# Mutating a minibinder against a HicB-like antitoxin domain

A phenylalanine on a short helix marks one end of the site studied here, on a HicB-like antitoxin domain-containing protein from Secundilactobacillus. From it, a largely hydrophobic surface runs across neighbouring strands to an arginine near the N-terminus.

Target sequence: MQRVVYPAIFDPTAVINHIQVTVPDVPSVKVLGTNNADAVSKASDAIGKALAKTTEVPVPSAPFELTVEAGQSINFIVLDLDEYRESAN

Starting 90-residue minibinder: DEDDEFEVLIEILQAFVGFMQFIRKNVDSNNENAKELERLFDELWDLLHEFADKDSEDSQEEIIKLIERFIRRAQKFSSSIWIEFFKQVQ

Backbone model:
């Protein structure tokens, strides 16, 4: 099992009735969830798919080094990367 | 359940990040308590990744110790700082 943790920026102000999630260490990931649980699930899936075919994974940023604007928050996204690599086969 | 323990640690560290971001905005960067919180969190962050990878008993024990130290240091901030923090979090 390769469990990875990345800090993600949750923004409930970018799109009405949605939570936008961006992941600074995986810039291709930007998702919209309809609630916090949906946002986490979509972000986890997007990170896993983005990293499934890479041999090296990005080093997670320290969370307080991230820049957050008013209304934004930092949440940690945890996933088992092996699940995505198995599915990609 | 062991996965439940990891999720609790993640929730605790998320709360710590929220507090540290508030401190960075509202307290001088040279404040000794603020510097110590950042140092303790850096150690926690490294150990969290080690625990996420290997479920090491040594890493878990050390994480718990650092969490306790973080909380004790955070309690040294004044009541006015804590009141302001809770107003912002809502």
């Amino acid at each position: 099992m390769q469990r990875v943790v990345y800090p993600a920026i949750f923004d409930p102000t970018a799109v009405i009735n949605h939570i936008q999630v961006t992941v600074p260490d995986v810039p291709s990931v930007k998702v919209l969830g309809t609630n916090n649980a949906d946002a986490v699930s979509k972000a986890s899936d997007a990170i896993g798919k983005a990293l499934a075919k890479t041999t090296e994974v990005p080093v997670p940023s320290a969370p307080f080094e991230l820049t957050v604007e008013a209304g934004q928050s930092i949440n940690f996204i945890v996933l088992d990367l092996d699940e995505y690599r198995e599915s990609a086969n | 359940d062991e996965d439940d323990e990891f999720e609790v640690l993640i929730e605790i560290l998320q709360a710590f990040v929220g507090f540290m971001q508030f401190i960075r905005k509202n307290v001088d960067s040279n404040n000794e308590n603020a510097k110590e919180l950042e140092r303790l969190f850096d150690e926690l962050w490294d150990l969290l990744h080690e625990f996420a990878d290997k479920d090491s008993e040594d890493s878990q024990e050390e994480i718990i110790k650092l969490i306790e130290r973080f909380i004790r240091r955070a309690q040294k901030f004044s009541s006015s700082i804590w009141i302001e923090f809770f107003k912002q979090v809502q």

The binder's first helix lay along target V5, I74, N75, F76 and V78, reaching P63 and F64. Its second helix set F41, W45 and H49 against target V5, P7 and the stretch from P60 to F64, while binder D3 and D55 formed salt bridges with target R3. Each step mutated the best design so far, called the parent. All structures and binding effects are model predictions, and experiments might show something different.

## Step 1: D3N

The predicted verdict on D3N was unchanged binding, and the parent was retained. At the start of the binder's first helix, the aspartate's salt bridge to target R3 became a hydrogen bond from the neutral asparagine. The charge therefore appeared dispensable.

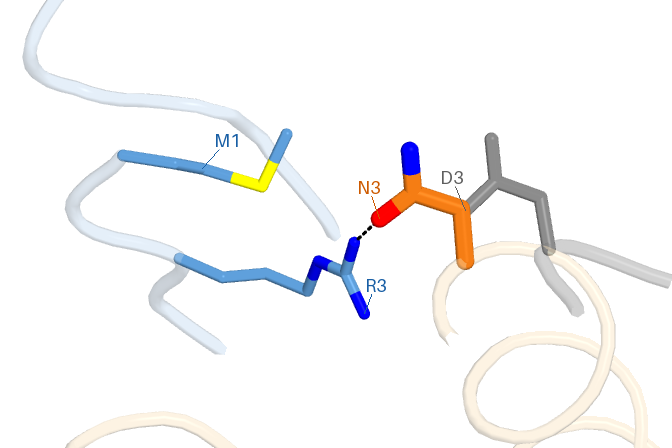
D3N near target M1 and R3, with the old side chain in gray, the new one in orange and target residues in blue. Here and below, any dashes link polar atoms that lie close in one sampled model; only those that persist from model to model count as bonds in the text.

## Step 2: F6L

In the F6L variant, the modelled interaction was greatly strengthened, and this design became the parent. The first-helix phenylalanine had rested against target R3, V5 and V78, whereas leucine kept only R3, and binder V17 lost touch with target I74. Lost contacts do not explain a gain, but the smaller, more flexible side chain may have fitted more easily against the strands.

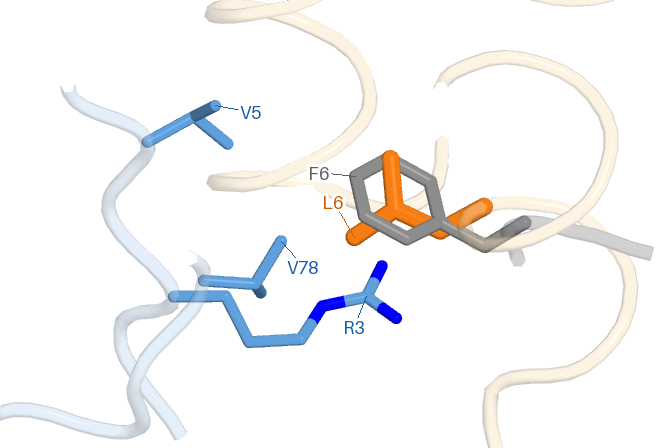
F6L with target R3, V5 and V78.

## Step 3: D53Q

D53Q weakened predicted affinity and was discarded. This second-helix aspartate had only grazed target M1, Q2 and R3, and glutamine still grazed M1 and R3, while binder W45 gained contact with target S61. Removing a negative charge near R3 may have been costly, although the contacts were too faint to establish this.

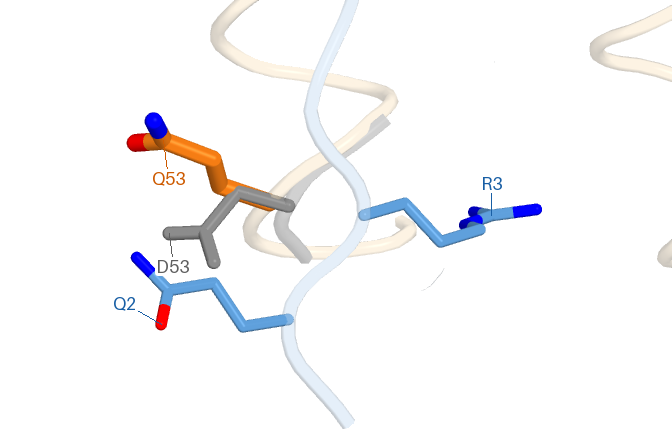
D53Q with target Q2 and R3.

## Step 4: D42N

The D42N variant's computed affinity seemed about the same as that of the parent, which stayed in place. Both side chains leaned from the second helix onto target F64. Asparagine removed a like-charge pairing with target E65, but any repulsion there was apparently minor.

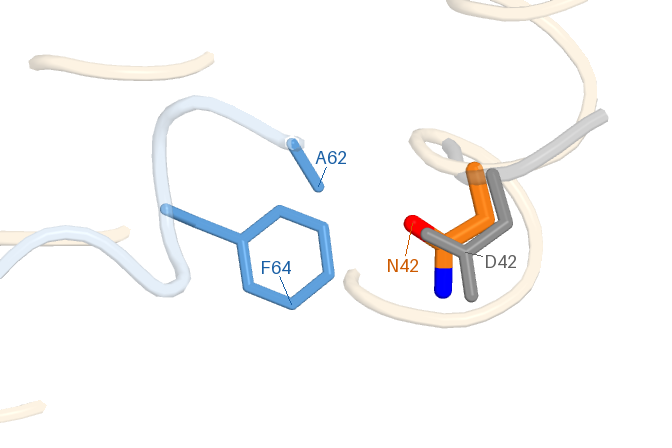
D42N with target A62 and F64.

## Step 5: Q21R

For Q21R, the prediction was essentially unchanged binding, so it was not adopted. The first-helix glutamine had brushed target V68 and I74. The longer arginine settled against V68, and binder L6 reached target V78. However, binder E38 and D42 left target F64, and binder R24 lost its hydrogen bond to that residue's backbone, so gains and losses may have cancelled.

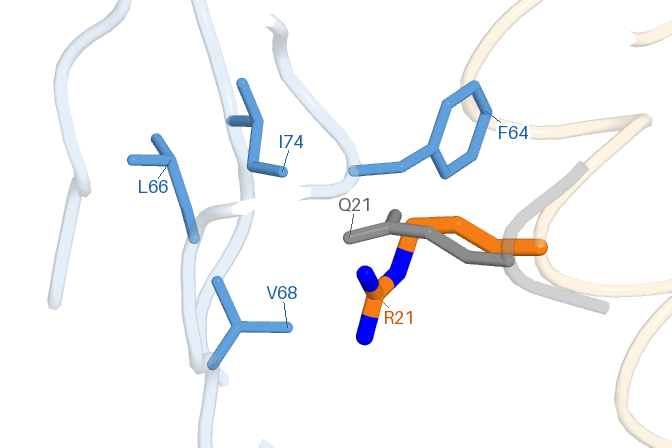
Q21R with target F64, L66, V68 and I74.

## Step 6: V17F

With V17F, the predicted interaction was strengthened, and the mutation joined F6L in the parent. Valine on the first helix had touched target P63 and F76; phenylalanine kept these and extended to F64 and I74. The ring probably filled a hydrophobic hollow that valine was too short to span.

Elsewhere, binder E2 gained a backbone hydrogen bond to target R3, binder Q14 a hydrogen bond to target N75, and binder L6 a contact with target V78. Binder E38 and D42 lost their packing with target F64, and binder R24 its hydrogen bond there.

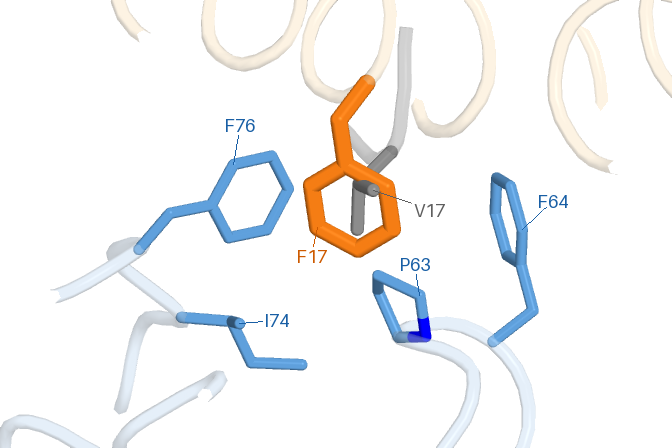
V17F with target P63, F64, I74 and F76.

## Step 7: D3N

D3N, applied to the new parent, left predicted affinity about as it was and was set aside. This time the asparagine only skimmed target M1 and R3, so even a hydrogen bond seemed unnecessary as a replacement for the salt bridge.

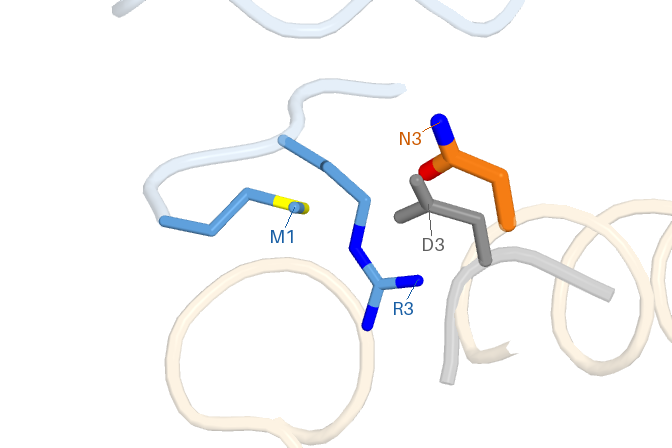
D3N with target M1 and R3.

## Step 8: M20I

The M20I variant's modelled affinity appeared lower than the parent's, and it was dropped. Both residues met target F64 from the first helix, so the contacts did not explain the loss. Isoleucine branches close to the backbone and may have sat less comfortably between helix and ring than the flexible methionine.

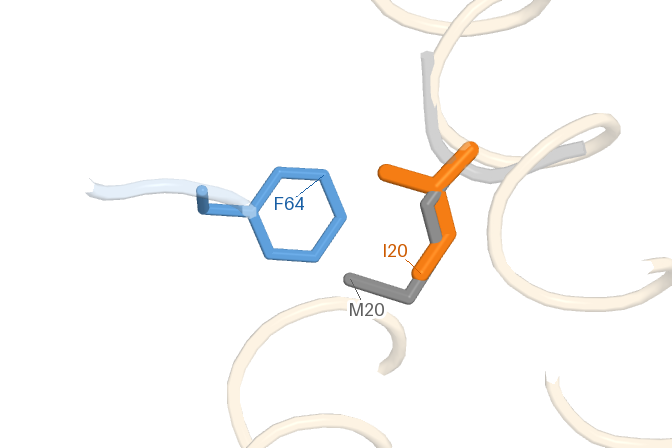
M20I with target F64.

## Step 9: E2N

The computed verdict on E2N was unchanged binding, leaving the parent in place. The backbone hydrogen bond between this N-terminal binder position and target R3 survived, suggesting that it did not require glutamate's charge or length.

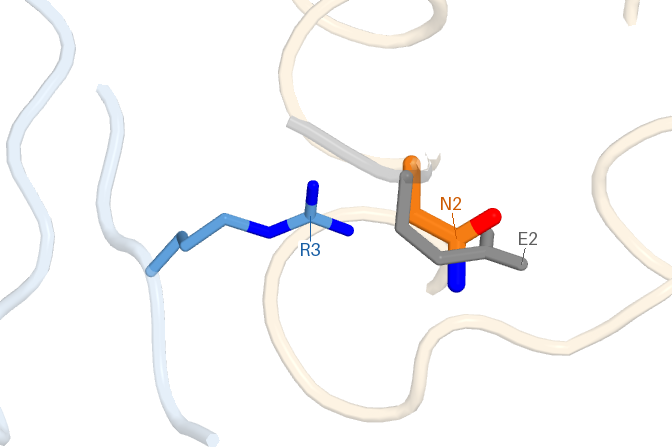
E2N with target R3.

## Step 10: D3S

In the D3S variant, the predicted interaction was preserved, and the parent was kept. The short serine gave up the salt bridge to target R3 and made no lasting contact of its own. Charge pairs at a solvent-exposed edge often contribute little, because water competes for both partners.

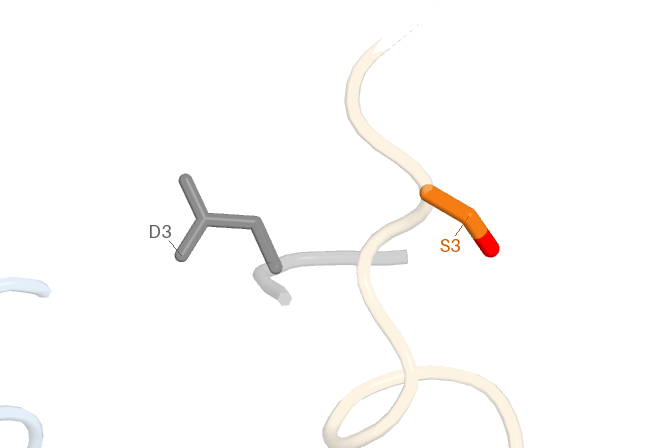
D3S, with the old binder laid onto the new pose and no target residue close enough to be drawn.

## Step 11: A52V

A52V sharply weakened predicted affinity and was rejected. Alanine on the second helix had nestled against target R3, close enough for a hydrogen bond between the two main chains. Valine touched target R3 and V4, but backbone hydrogen bonding was lost, as was the contact of binder L48 with target V5. Its extra bulk probably wedged the helix away from the strand.

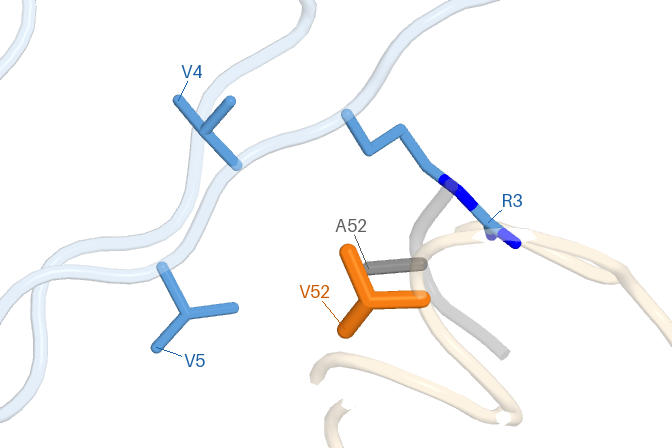
A52V with target R3, V4 and V5.

## Step 12: E2D

The E2D variant's expected affinity seemed level with the parent's, so it was not carried forward. Shortening the acidic side chain left the backbone hydrogen bond to target R3 intact, as asparagine had done.

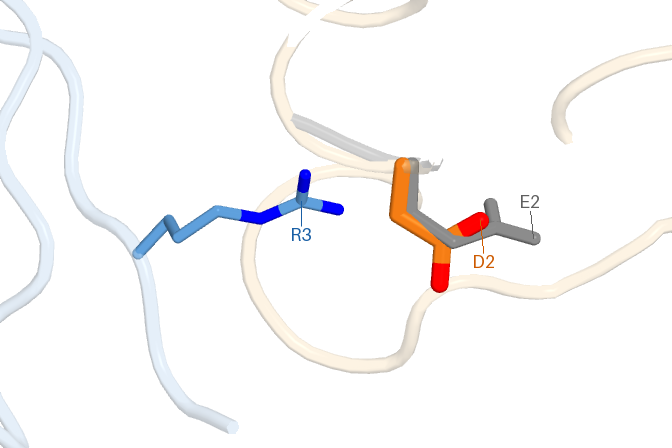
E2D with target R3.

## Step 13: G18N

For G18N, the prediction was reduced binding, and glycine was retained. Neither residue at this first-helix position contacted the target consistently, so the effect was presumably indirect. Binder Q14, one turn away, lost its hydrogen bond and packing with target N75, and binder L48 left target V5, although binder E38 regained target F64. The added side chain may have shifted how the helices were seated.

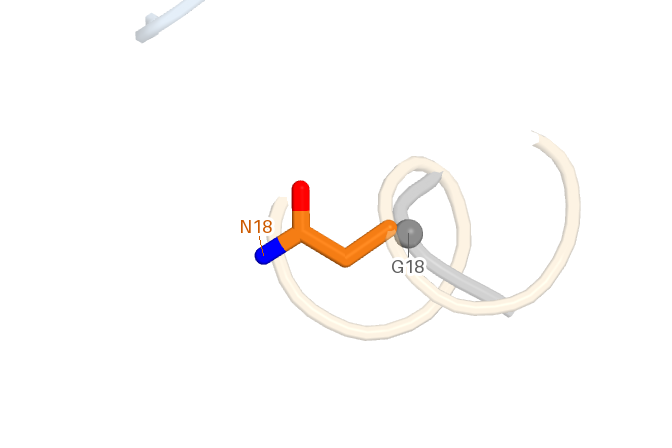
G18N, with no target residue near enough to be drawn.

## Step 14: Q14W

With Q14W, the modelled interaction was greatly weakened, and the variant was discarded. From the first helix, glutamine had hydrogen-bonded to target N75 and to the backbone of I74 and F76, while lying against N75 and F76. Tryptophan kept only the packing with F76. Binder F51 and A52 also lost backbone hydrogen bonds to target R3, and binder L48 left target V5, though binder D53 gained a hydrogen bond to target Q2.

An amide can both donate and accept hydrogen bonds, which suits an exposed strand backbone. The bulky indole cannot reproduce that pattern and probably displaced the binder as well.

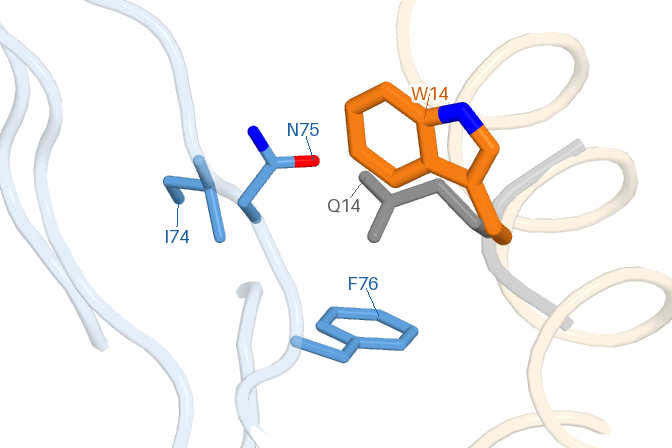
Q14W with target I74, N75 and F76.

## Step 15: I10V/M20A

I10V/M20A improved predicted affinity, and both first-helix mutations entered the parent. Valine kept isoleucine's contacts with target V5 and F76 but not V78, while alanine, like methionine, touched target F64. Binder L6 gained target V5 and binder E38 gained target F64. The hydrogen bond from binder Q14 to target N75 disappeared, as did the main-chain bond between binder A52 and target R3, so neither seemed essential by itself.

Smaller side chains may have let the helix settle more comfortably, but neither mutation was tested alone, and the credit belongs to the pair.

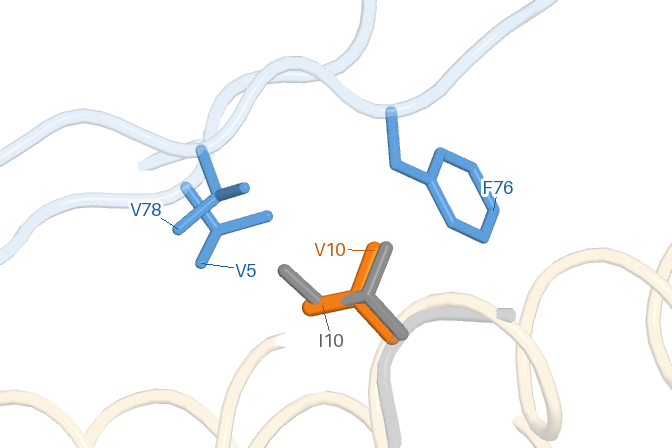
The I10V mutation of the pair, with target V5, F76 and V78.

## Step 16: D3A/E7P

The D3A/E7P variant's computed affinity appeared to match the parent's, and neither mutation was kept. Alanine gave up the salt bridge and any consistent target contact, while proline, like glutamate, only grazed target V78. Proline usually disrupts helices, but may have been tolerated because it lay near the start of this one.

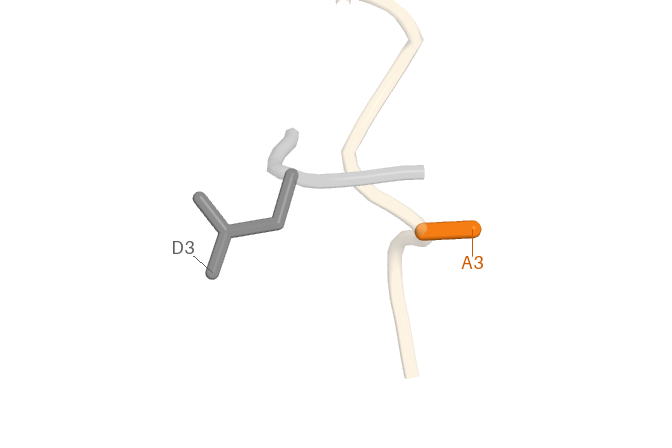
The D3A mutation of the pair, with the old binder laid onto the new pose and no target residue within drawing range.

## Step 17: E5T

The predicted verdict on E5T was unchanged binding, and the parent stood. Neither glutamate nor threonine at this first-helix position held a contact with the target, which probably explains the indifference.

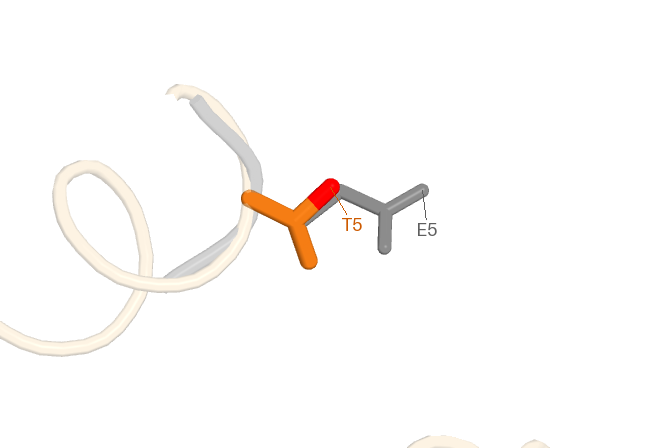
E5T, with no target residue close enough to be shown.

## Step 18: D42N

When D42N was made in this parent, the modelled interaction was preserved, and the mutation was again left out. Aspartate now only brushed target A62 and F64, and asparagine only F64, so the position appeared peripheral.

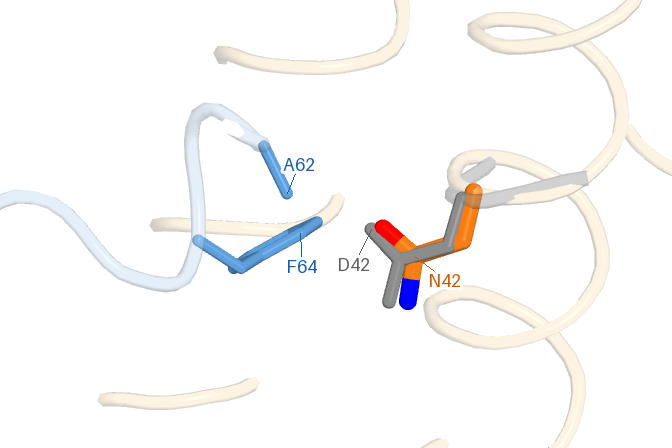
D42N beside target A62 and F64.

## Step 19: D4E/D42N

D4E/D42N left predicted affinity about as it was and did not replace the parent. Neither acidic residue at binder position 4 engaged the target, and N42 again only skimmed target F64. Binder D3 gained a contact with target M1, without evident benefit.

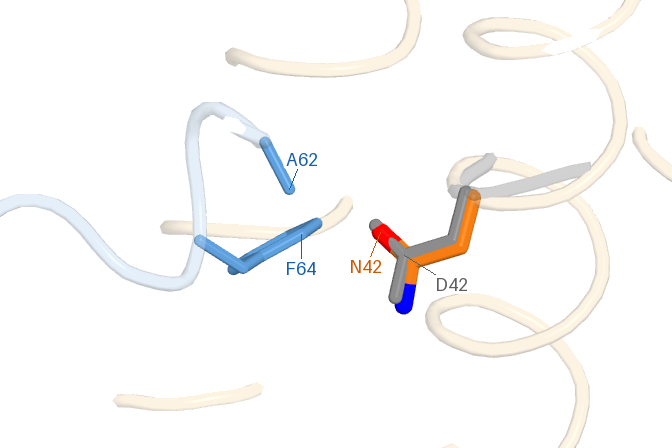
The D42N mutation of the pair, with target A62 and F64.

## What the target wants from a binder

The best design was the F6L/I10V/V17F/M20A variant from step 15. It had a confidently modelled interface and was predicted to bind far better than the starting design.

Final sequence: DEDDELEVLVEILQAFFGFAQFIRKNVDSNNENAKELERLFDELWDLLHEFADKDSEDSQEEIIKLIERFIRRAQKFSSSIWIEFFKQVQ

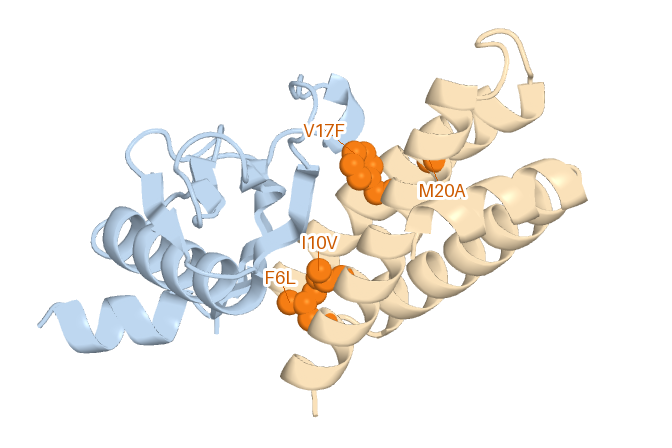
The final complex, with the target in pale blue, the binder in pale orange and side chains that differ from the start as orange spheres.

The predictions favor hydrophobic side chains sized to their places along the binder's first helix. Position 17 suited an aromatic ring among target P63, F64, I74 and F76, whereas position 6, over target R3, V5 and V78, did much better with leucine than with phenylalanine. Valine at 10 and alanine at 20 were favored as a pair. Amid this packing, glutamine at 14 supplied hydrogen bonds to the backbone of target I74 and F76.

On the second helix, the predictions favor a small residue at 52, close against target R3. Binder F41, W45, L48 and H49 covered the surface from target V5 to F64, and binder D55 paired with target R3, but these were never mutated, so their preferences remain untested.

The models argue against tryptophan at binder position 14 and valine at 52 above all, and also against asparagine at 18, isoleucine at 20 and glutamine at 53. The changes tried at binder positions 2 to 5, 7, 21 and 42 made little predicted difference, even when they removed a salt bridge. Overall, the predictions favor a close hydrophobic fit that leaves room for hydrogen bonds to the target's strand backbone.